Redesigning a minibinder against a bacterial GIY-YIG domain-containing protein

The target is a bacterial GIY-YIG domain-containing protein.

Target sequence: MPNNERATAENLHHVYILKCSDGKSYTGCTNNLSNRLARHRKGQVHFTKSRLPVELITYITFNDKYKAYQFEKYLKSGSGRAFMNKRLI

Starting minibinder: EEIELEDVKDKDTTFIRIYLLKKRLSLSDIAEIAKDFVKFFLKNFGGGEEFKVYVYPLENSDSKRPVIYIRFSDKKKYLEIFRFYIKKLKEQ

The two are predicted to dock like this:
């Protein structure tokens, strides 16, 4: 988690990877990781509510919103999934 | 309170902090992860942009300090700095 950084929380974007109960991963992007993880764990996120429990295994913090979104998009692509499996999981 | 090195401008500097919460990796494995991130960002966003890449490999470490810090502002200088860090990691 980002700590006492000078940038506001709105400047920080987290691409995160969860391991779900089905053994597969879920990739998301948020500007408030603690809150988003709480929503996952409470079953309030449609794509993961049937796949609980979830475990945070990796997150990548960017101070650039566009780069975070592009990296999330990449991880959801075929080549990005290969990279994720090789280096991030 | 974040303090940058005197010769590094922190305005508009992009950073990437990679938290691998479940993996204990050798220092060379961590270097390969950082190297692959650098390659991705050079390919997709060009080489003229300055990046700070930090890798945090220990899931339960009290330390939040990065193992590797990489700056992109000079591709030739970046490769020299990266090779220096790999050498230092192998010696320890």

Every structure and outcome here comes from computational prediction, and none is a laboratory measurement.

1. Changing binder tyrosine 19 to glutamate and phenylalanine 45 to leucine is expected to reduce affinity sharply. Glu19 keeps the backbone pairing with target Tyr59 and adds a hydrogen bond to it, but offers no aromatic ring for packing. In the binder's helix, Leu45 still meets target Lys67 and Gln70 but loses Tyr66. This step cannot separate the two effects, and the starting sequence remains the best design so far.

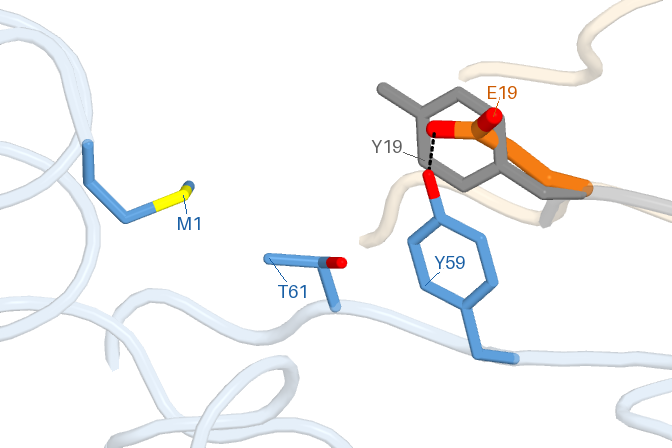
Binder tyrosine 19 to glutamate is shown near target Tyr59 and Thr61, with the old side chain gray, the new one orange and target residues blue. Each close-up shows one of several predicted models, with close polar atoms joined by dashes; the description keeps to bonds found in a majority of the models.

2. With binder phenylalanine 15 changed to tyrosine, predicted affinity is about the same. The residue gives up packing against target Leu12 and gains backbone pairing with target Asn63, while binder Ile16 picks up target Ile60. These changes may offset each other, and Phe15 stays.

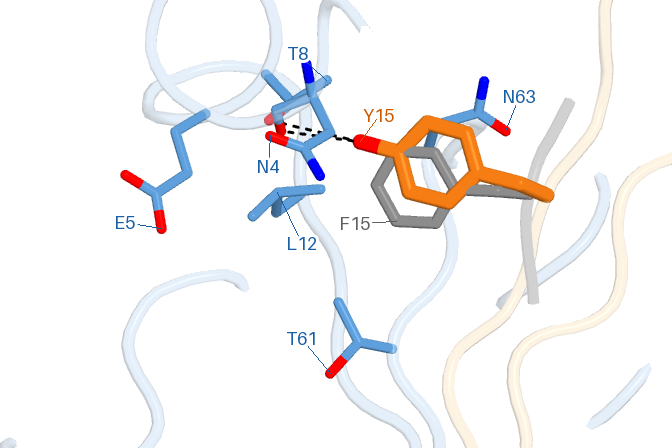
Binder phenylalanine 15 to tyrosine appears with target Leu12, Thr61 and Asn63.

3. The replacement of binder threonine 14 to alanine is expected to reduce affinity. Thr14, in the first strand, rests against target Lys67, whereas the smaller alanine only grazes target Asn63. Threonine probably fills space that a lone methyl group cannot, and it is retained.

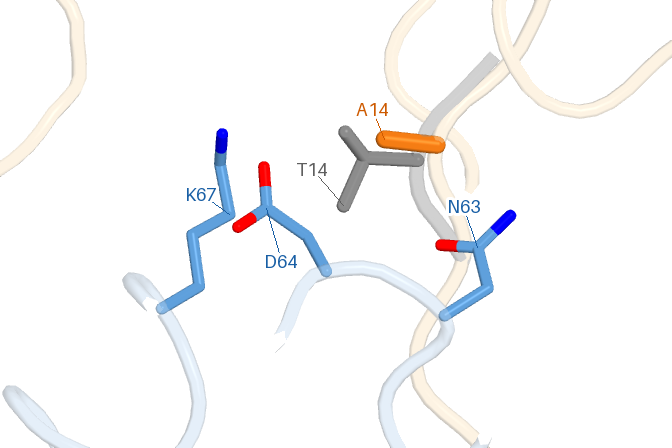
Binder threonine 14 to alanine is drawn with target Asn63, Asp64 and Lys67.

4. Together, binder leucine 21 to glutamate and glutamate 49 to aspartate are expected to reduce affinity. Leu21 lies against target Leu56, Ile57 and Tyr59. Glutamate keeps the backbone pairing but loses this packing and brings a negative charge near target Glu55, whose salt bridge to binder Lys22 disappears. Binder Asp49 still pairs with target Lys67, so position 21 is the likelier cause, though it is not tested alone. Neither replacement is kept.

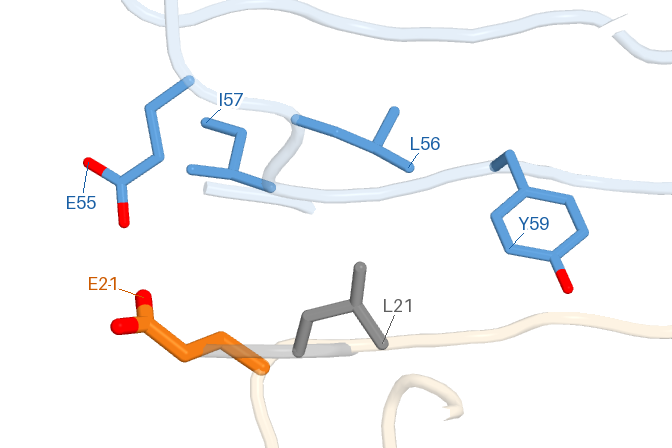
Binder leucine 21 to glutamate is shown beside target Glu55, Leu56, Ile57 and Tyr59.

5. Changing binder phenylalanine 15 to tryptophan leaves expected affinity essentially unchanged. The larger ring keeps target Leu12 and Asn63 and also reaches Thr61, and the backbone gains a pairing with Asn63. The added contact brings no clear benefit, suggesting that several aromatic residues serve equally well here. Phe15 again stays.

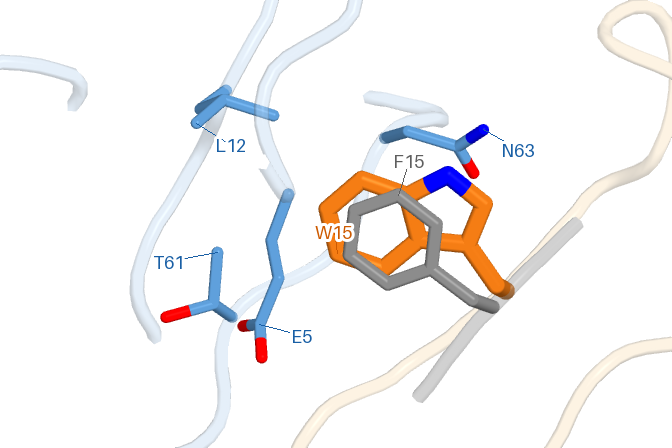
Binder phenylalanine 15 to tryptophan appears with target Leu12, Thr61 and Asn63.

6. Reduced affinity is expected from binder leucine 21 to phenylalanine. The ring touches the same target residues, Leu56, Ile57 and Tyr59, but binder Leu20 loses target Leu88 and binder Lys22 loses its salt bridge to target Glu55. The extra bulk may displace these neighbors, so shape seems to matter as well as hydrophobicity. Leu21 is retained.

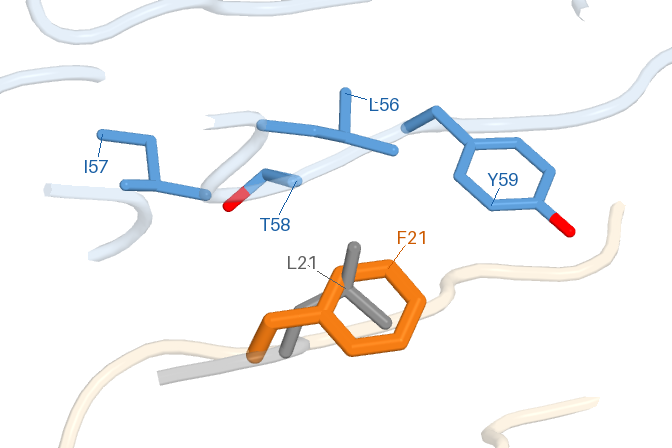
Binder leucine 21 to phenylalanine is drawn with target Leu56, Ile57, Thr58 and Tyr59.

7. Changing binder glutamate 2 to tyrosine is expected to enhance affinity. Neither residue makes lasting contact with the target from this loop. Elsewhere, binder Phe15 gains backbone pairing with target Asn63 and binder Lys23 meets target Arg87, while some packing against target Leu12 and Ile60 is lost. The contacts do not clearly explain the gain. This becomes the best design so far, and Tyr2 is carried forward.

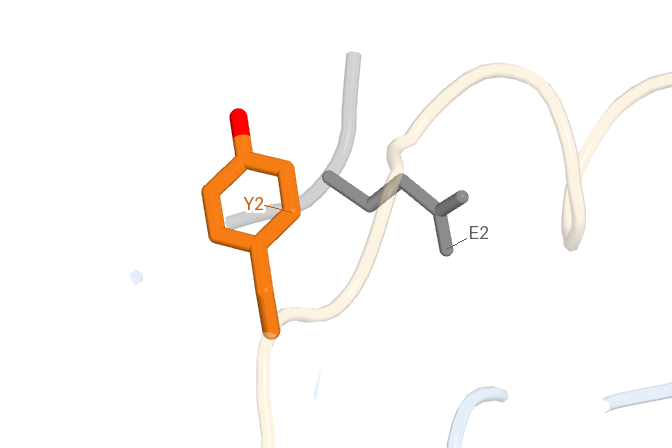
Binder glutamate 2 to tyrosine is shown with the old binder laid onto the new pose and no target residue near enough to draw.

8. On its own, binder tyrosine 19 to glutamate is expected to reduce affinity greatly. As in step 1, the backbone pairing with target Tyr59 survives and an extra hydrogen bond forms. This replacement is therefore enough to cause a large predicted loss, probably because a flexible, charged side chain covers the target's ring less well than another aromatic ring does. Tyr19 stays.

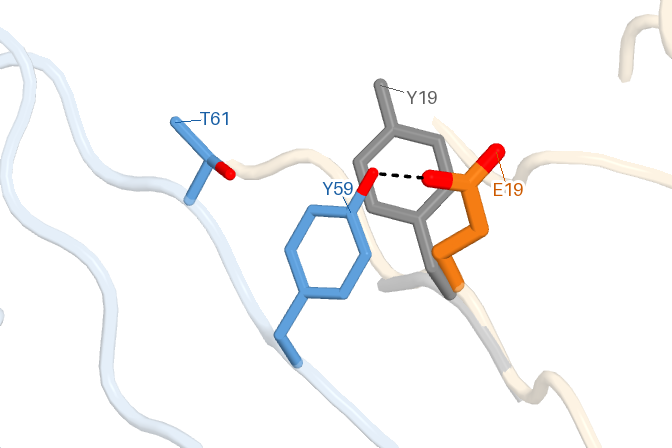
Binder tyrosine 19 to glutamate appears beside target Tyr59 and Thr61.

9. Combining binder lysine 23 to tyrosine with phenylalanine 45 to valine is expected to reduce affinity severely. Beforehand, Lys23 touches target Arg87 and Ile89 and hydrogen-bonds to the latter's backbone, while Phe45 lies against target Lys67 and Gln70. The variant cannot be placed reliably on the target, so there are no new contacts to interpret and neither replacement can be singled out. Both are dropped.

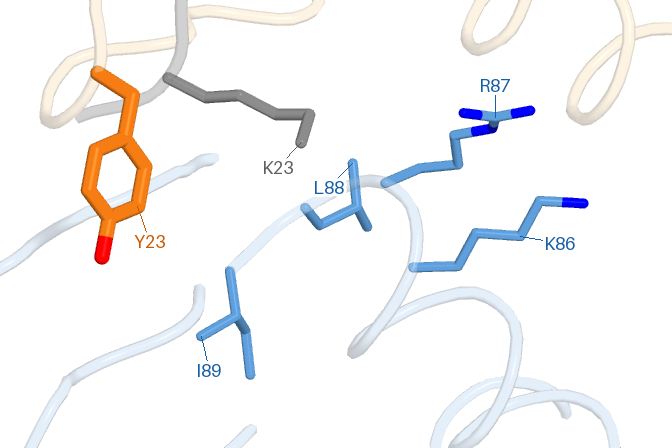
Binder lysine 23 to tyrosine is drawn with target Lys86, Arg87, Leu88 and Ile89.

10. Changing binder asparagine 44 to glutamate brings a large reduction in expected affinity. Neither side chain holds a steady target contact from this helix position. Elsewhere, binder Glu49 and Phe51 lose target Lys67, and binder Lys23 loses target Arg87. The added charge may disturb how the helix sits, but the contacts offer no direct explanation. Asn44 is retained.

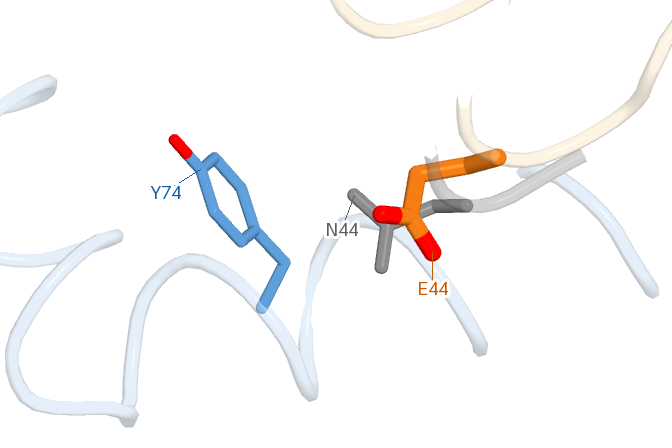
Binder asparagine 44 to glutamate is shown near target Tyr74.

11. Binder aspartate 36 to glutamate makes little difference to predicted affinity. The longer side chain stays against target Phe83 but trades a salt bridge with target Arg87 for a hydrogen bond to target Tyr74. Arg87 also loses binder Glu32 and instead engages binder Ser28 and Asp29, which may compensate. The replacement is not kept.

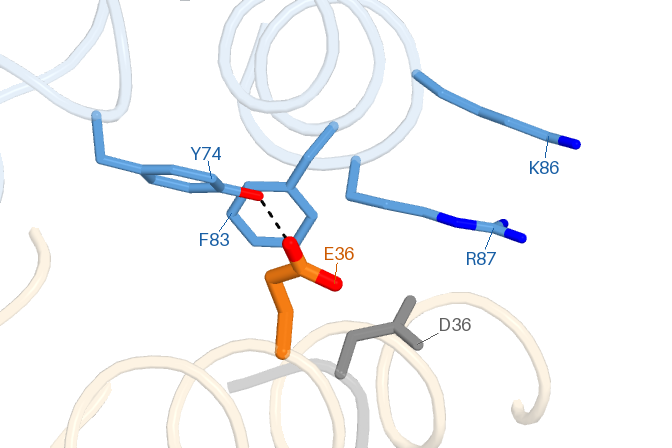
Binder aspartate 36 to glutamate appears with target Tyr74, Phe83, Lys86 and Arg87.

12. Made together, binder isoleucine 16 to threonine and phenylalanine 37 to leucine are expected to reduce affinity sharply. Thr16 still touches target Phe62, and Leu37 keeps target Phe83 but loses Leu88, while the binder shifts on the target. Both replacements remove hydrophobic bulk, which plausibly loosens the fit, though their separate shares are unknown. The best design so far is unchanged.

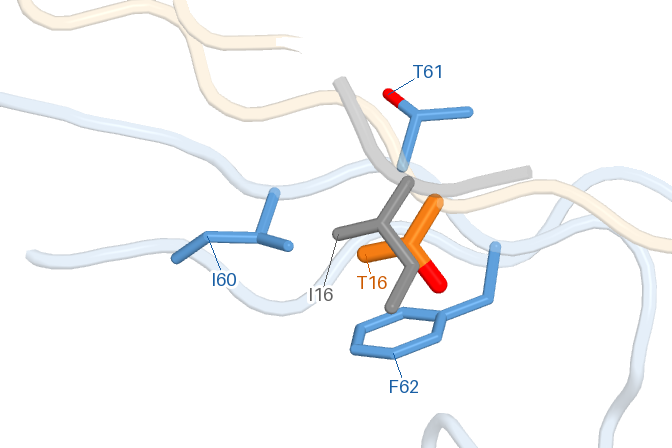
Binder isoleucine 16 to threonine is drawn with target Ile60, Thr61 and Phe62.

13. Expected affinity holds roughly steady with binder valine 8 to isoleucine and phenylalanine 40 to histidine. Loop residue 8 moves from target Thr8 and Leu12 to Glu5 and Ala7. In the helix, His40 keeps target Tyr74 and exchanges Phe71 for Phe83. Packing seems to be redistributed without net benefit, and neither replacement is carried forward.

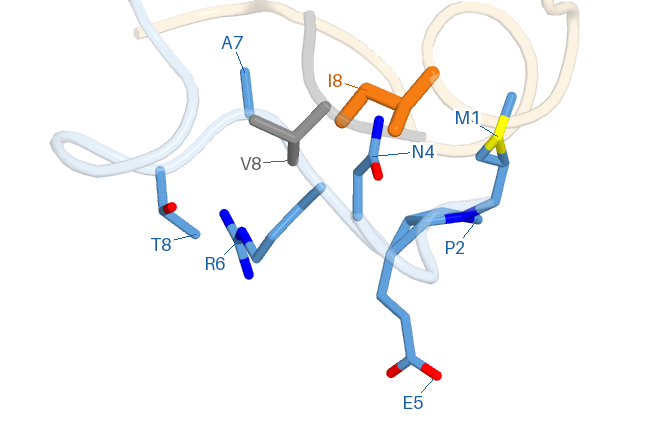
Binder valine 8 to isoleucine is shown near target Glu5, Ala7 and Thr8.

14. Binder leucine 21 to aspartate, paired with aspartate 36 to asparagine, is expected to reduce affinity greatly. No dependable arrangement of the complex emerges. The first replacement puts a charge where leucine covered target Leu56, Ile57 and Tyr59, and the second removes a charge that paired with target Arg87. Either could contribute, and both are discarded.

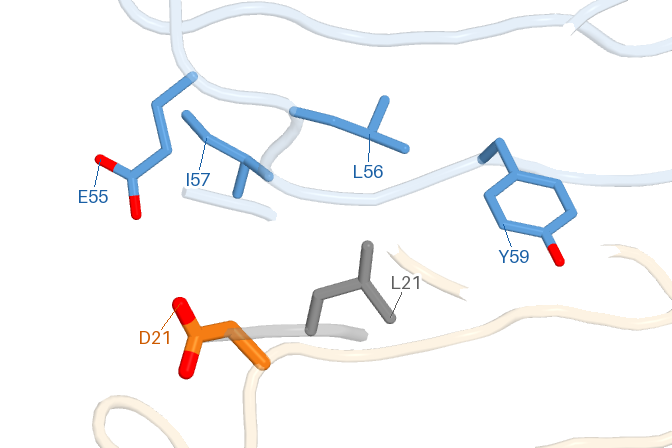
Binder leucine 21 to aspartate appears with target Glu55, Leu56, Ile57 and Tyr59.

15. Changing binder glutamate 49 to glycine is expected to leave affinity much as it is. The loop loses its salt bridge to target Lys67, while binder Asp36 gains packing against target Arg87. That bridge appears dispensable, as salt bridges often are when water competes for the charges. The replacement is not adopted.

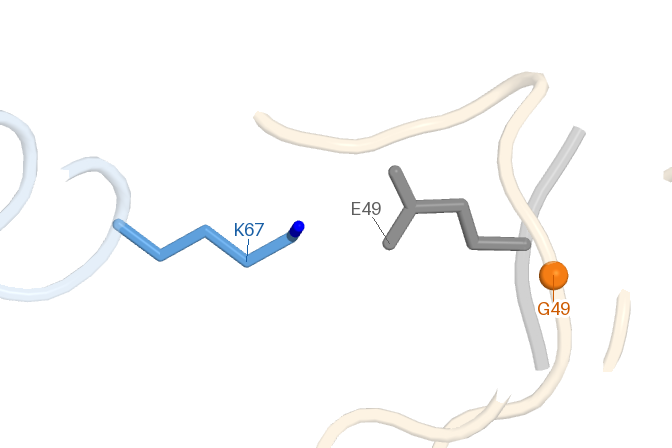
Binder glutamate 49 to glycine is drawn with target Lys67.

16. Together, binder phenylalanine 40 to isoleucine and phenylalanine 45 to leucine are expected to enhance affinity. Ile40 keeps target Tyr74 and moves from Phe71 to Phe83, while Leu45 adds target Phe71 to its contacts with Lys67 and Gln70. Binder Asn44 now reaches target Tyr74, although binder Glu49 loses its salt bridge. The smaller side chains may let the helix settle against this aromatic surface, but neither can be credited alone. Both are kept.

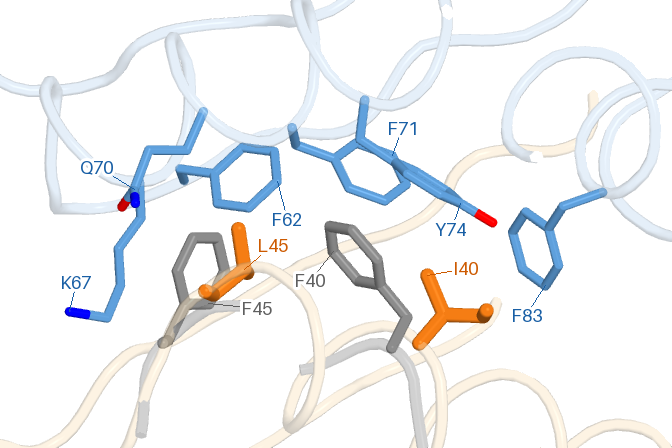
Binder phenylalanine 40 to isoleucine and phenylalanine 45 to leucine are shown with target Lys67, Gln70, Phe71, Tyr74 and Phe83.

The best design overall comes from step 16. It carries glutamate 2 to tyrosine, phenylalanine 40 to isoleucine and phenylalanine 45 to leucine. Its interface is confidently predicted, and its expected affinity is far above that of the starting design.

Final minibinder: EYIELEDVKDKDTTFIRIYLLKKRLSLSDIAEIAKDFVKIFLKNLGGGEEFKVYVYPLENSDSKRPVIYIRFSDKKKYLEIFRFYIKKLKEQ

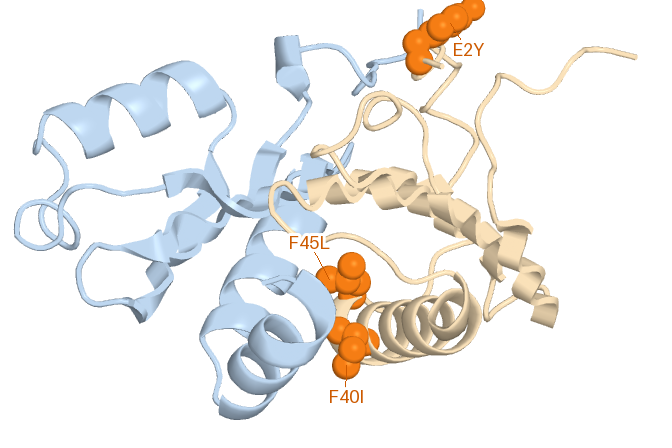
The whole final complex is shown with the target pale blue, the binder pale orange and the side chains that differ from the start as orange spheres.

Against this target, the predictions favor a binder strand whose backbone pairs with target Ile57, Tyr59, Thr61 and Asn63. Along this part of the binder they prefer threonine to alanine at 14, tyrosine to glutamate at 19, and leucine to a bulkier or acidic residue at 21. Position 15 accepts any of the aromatic residues tried. Just beyond, binder Lys22 and Lys23 engage target Glu55 and Ile89.

The predictions also favor a helix that presents hydrophobic side chains to target Phe71, Tyr74, Phe83 and Leu88, using binder Phe37, Phe41 and the Ile40 and Leu45 pair, with acidic residues facing target Arg87. Binder Tyr2 is favored for unclear reasons, while the salt bridge from Glu49 seems optional. They argue against adding negative charge at binder positions 19, 21 or 44, shrinking 16 and 37 together, and combining tyrosine at 23 with valine at 45.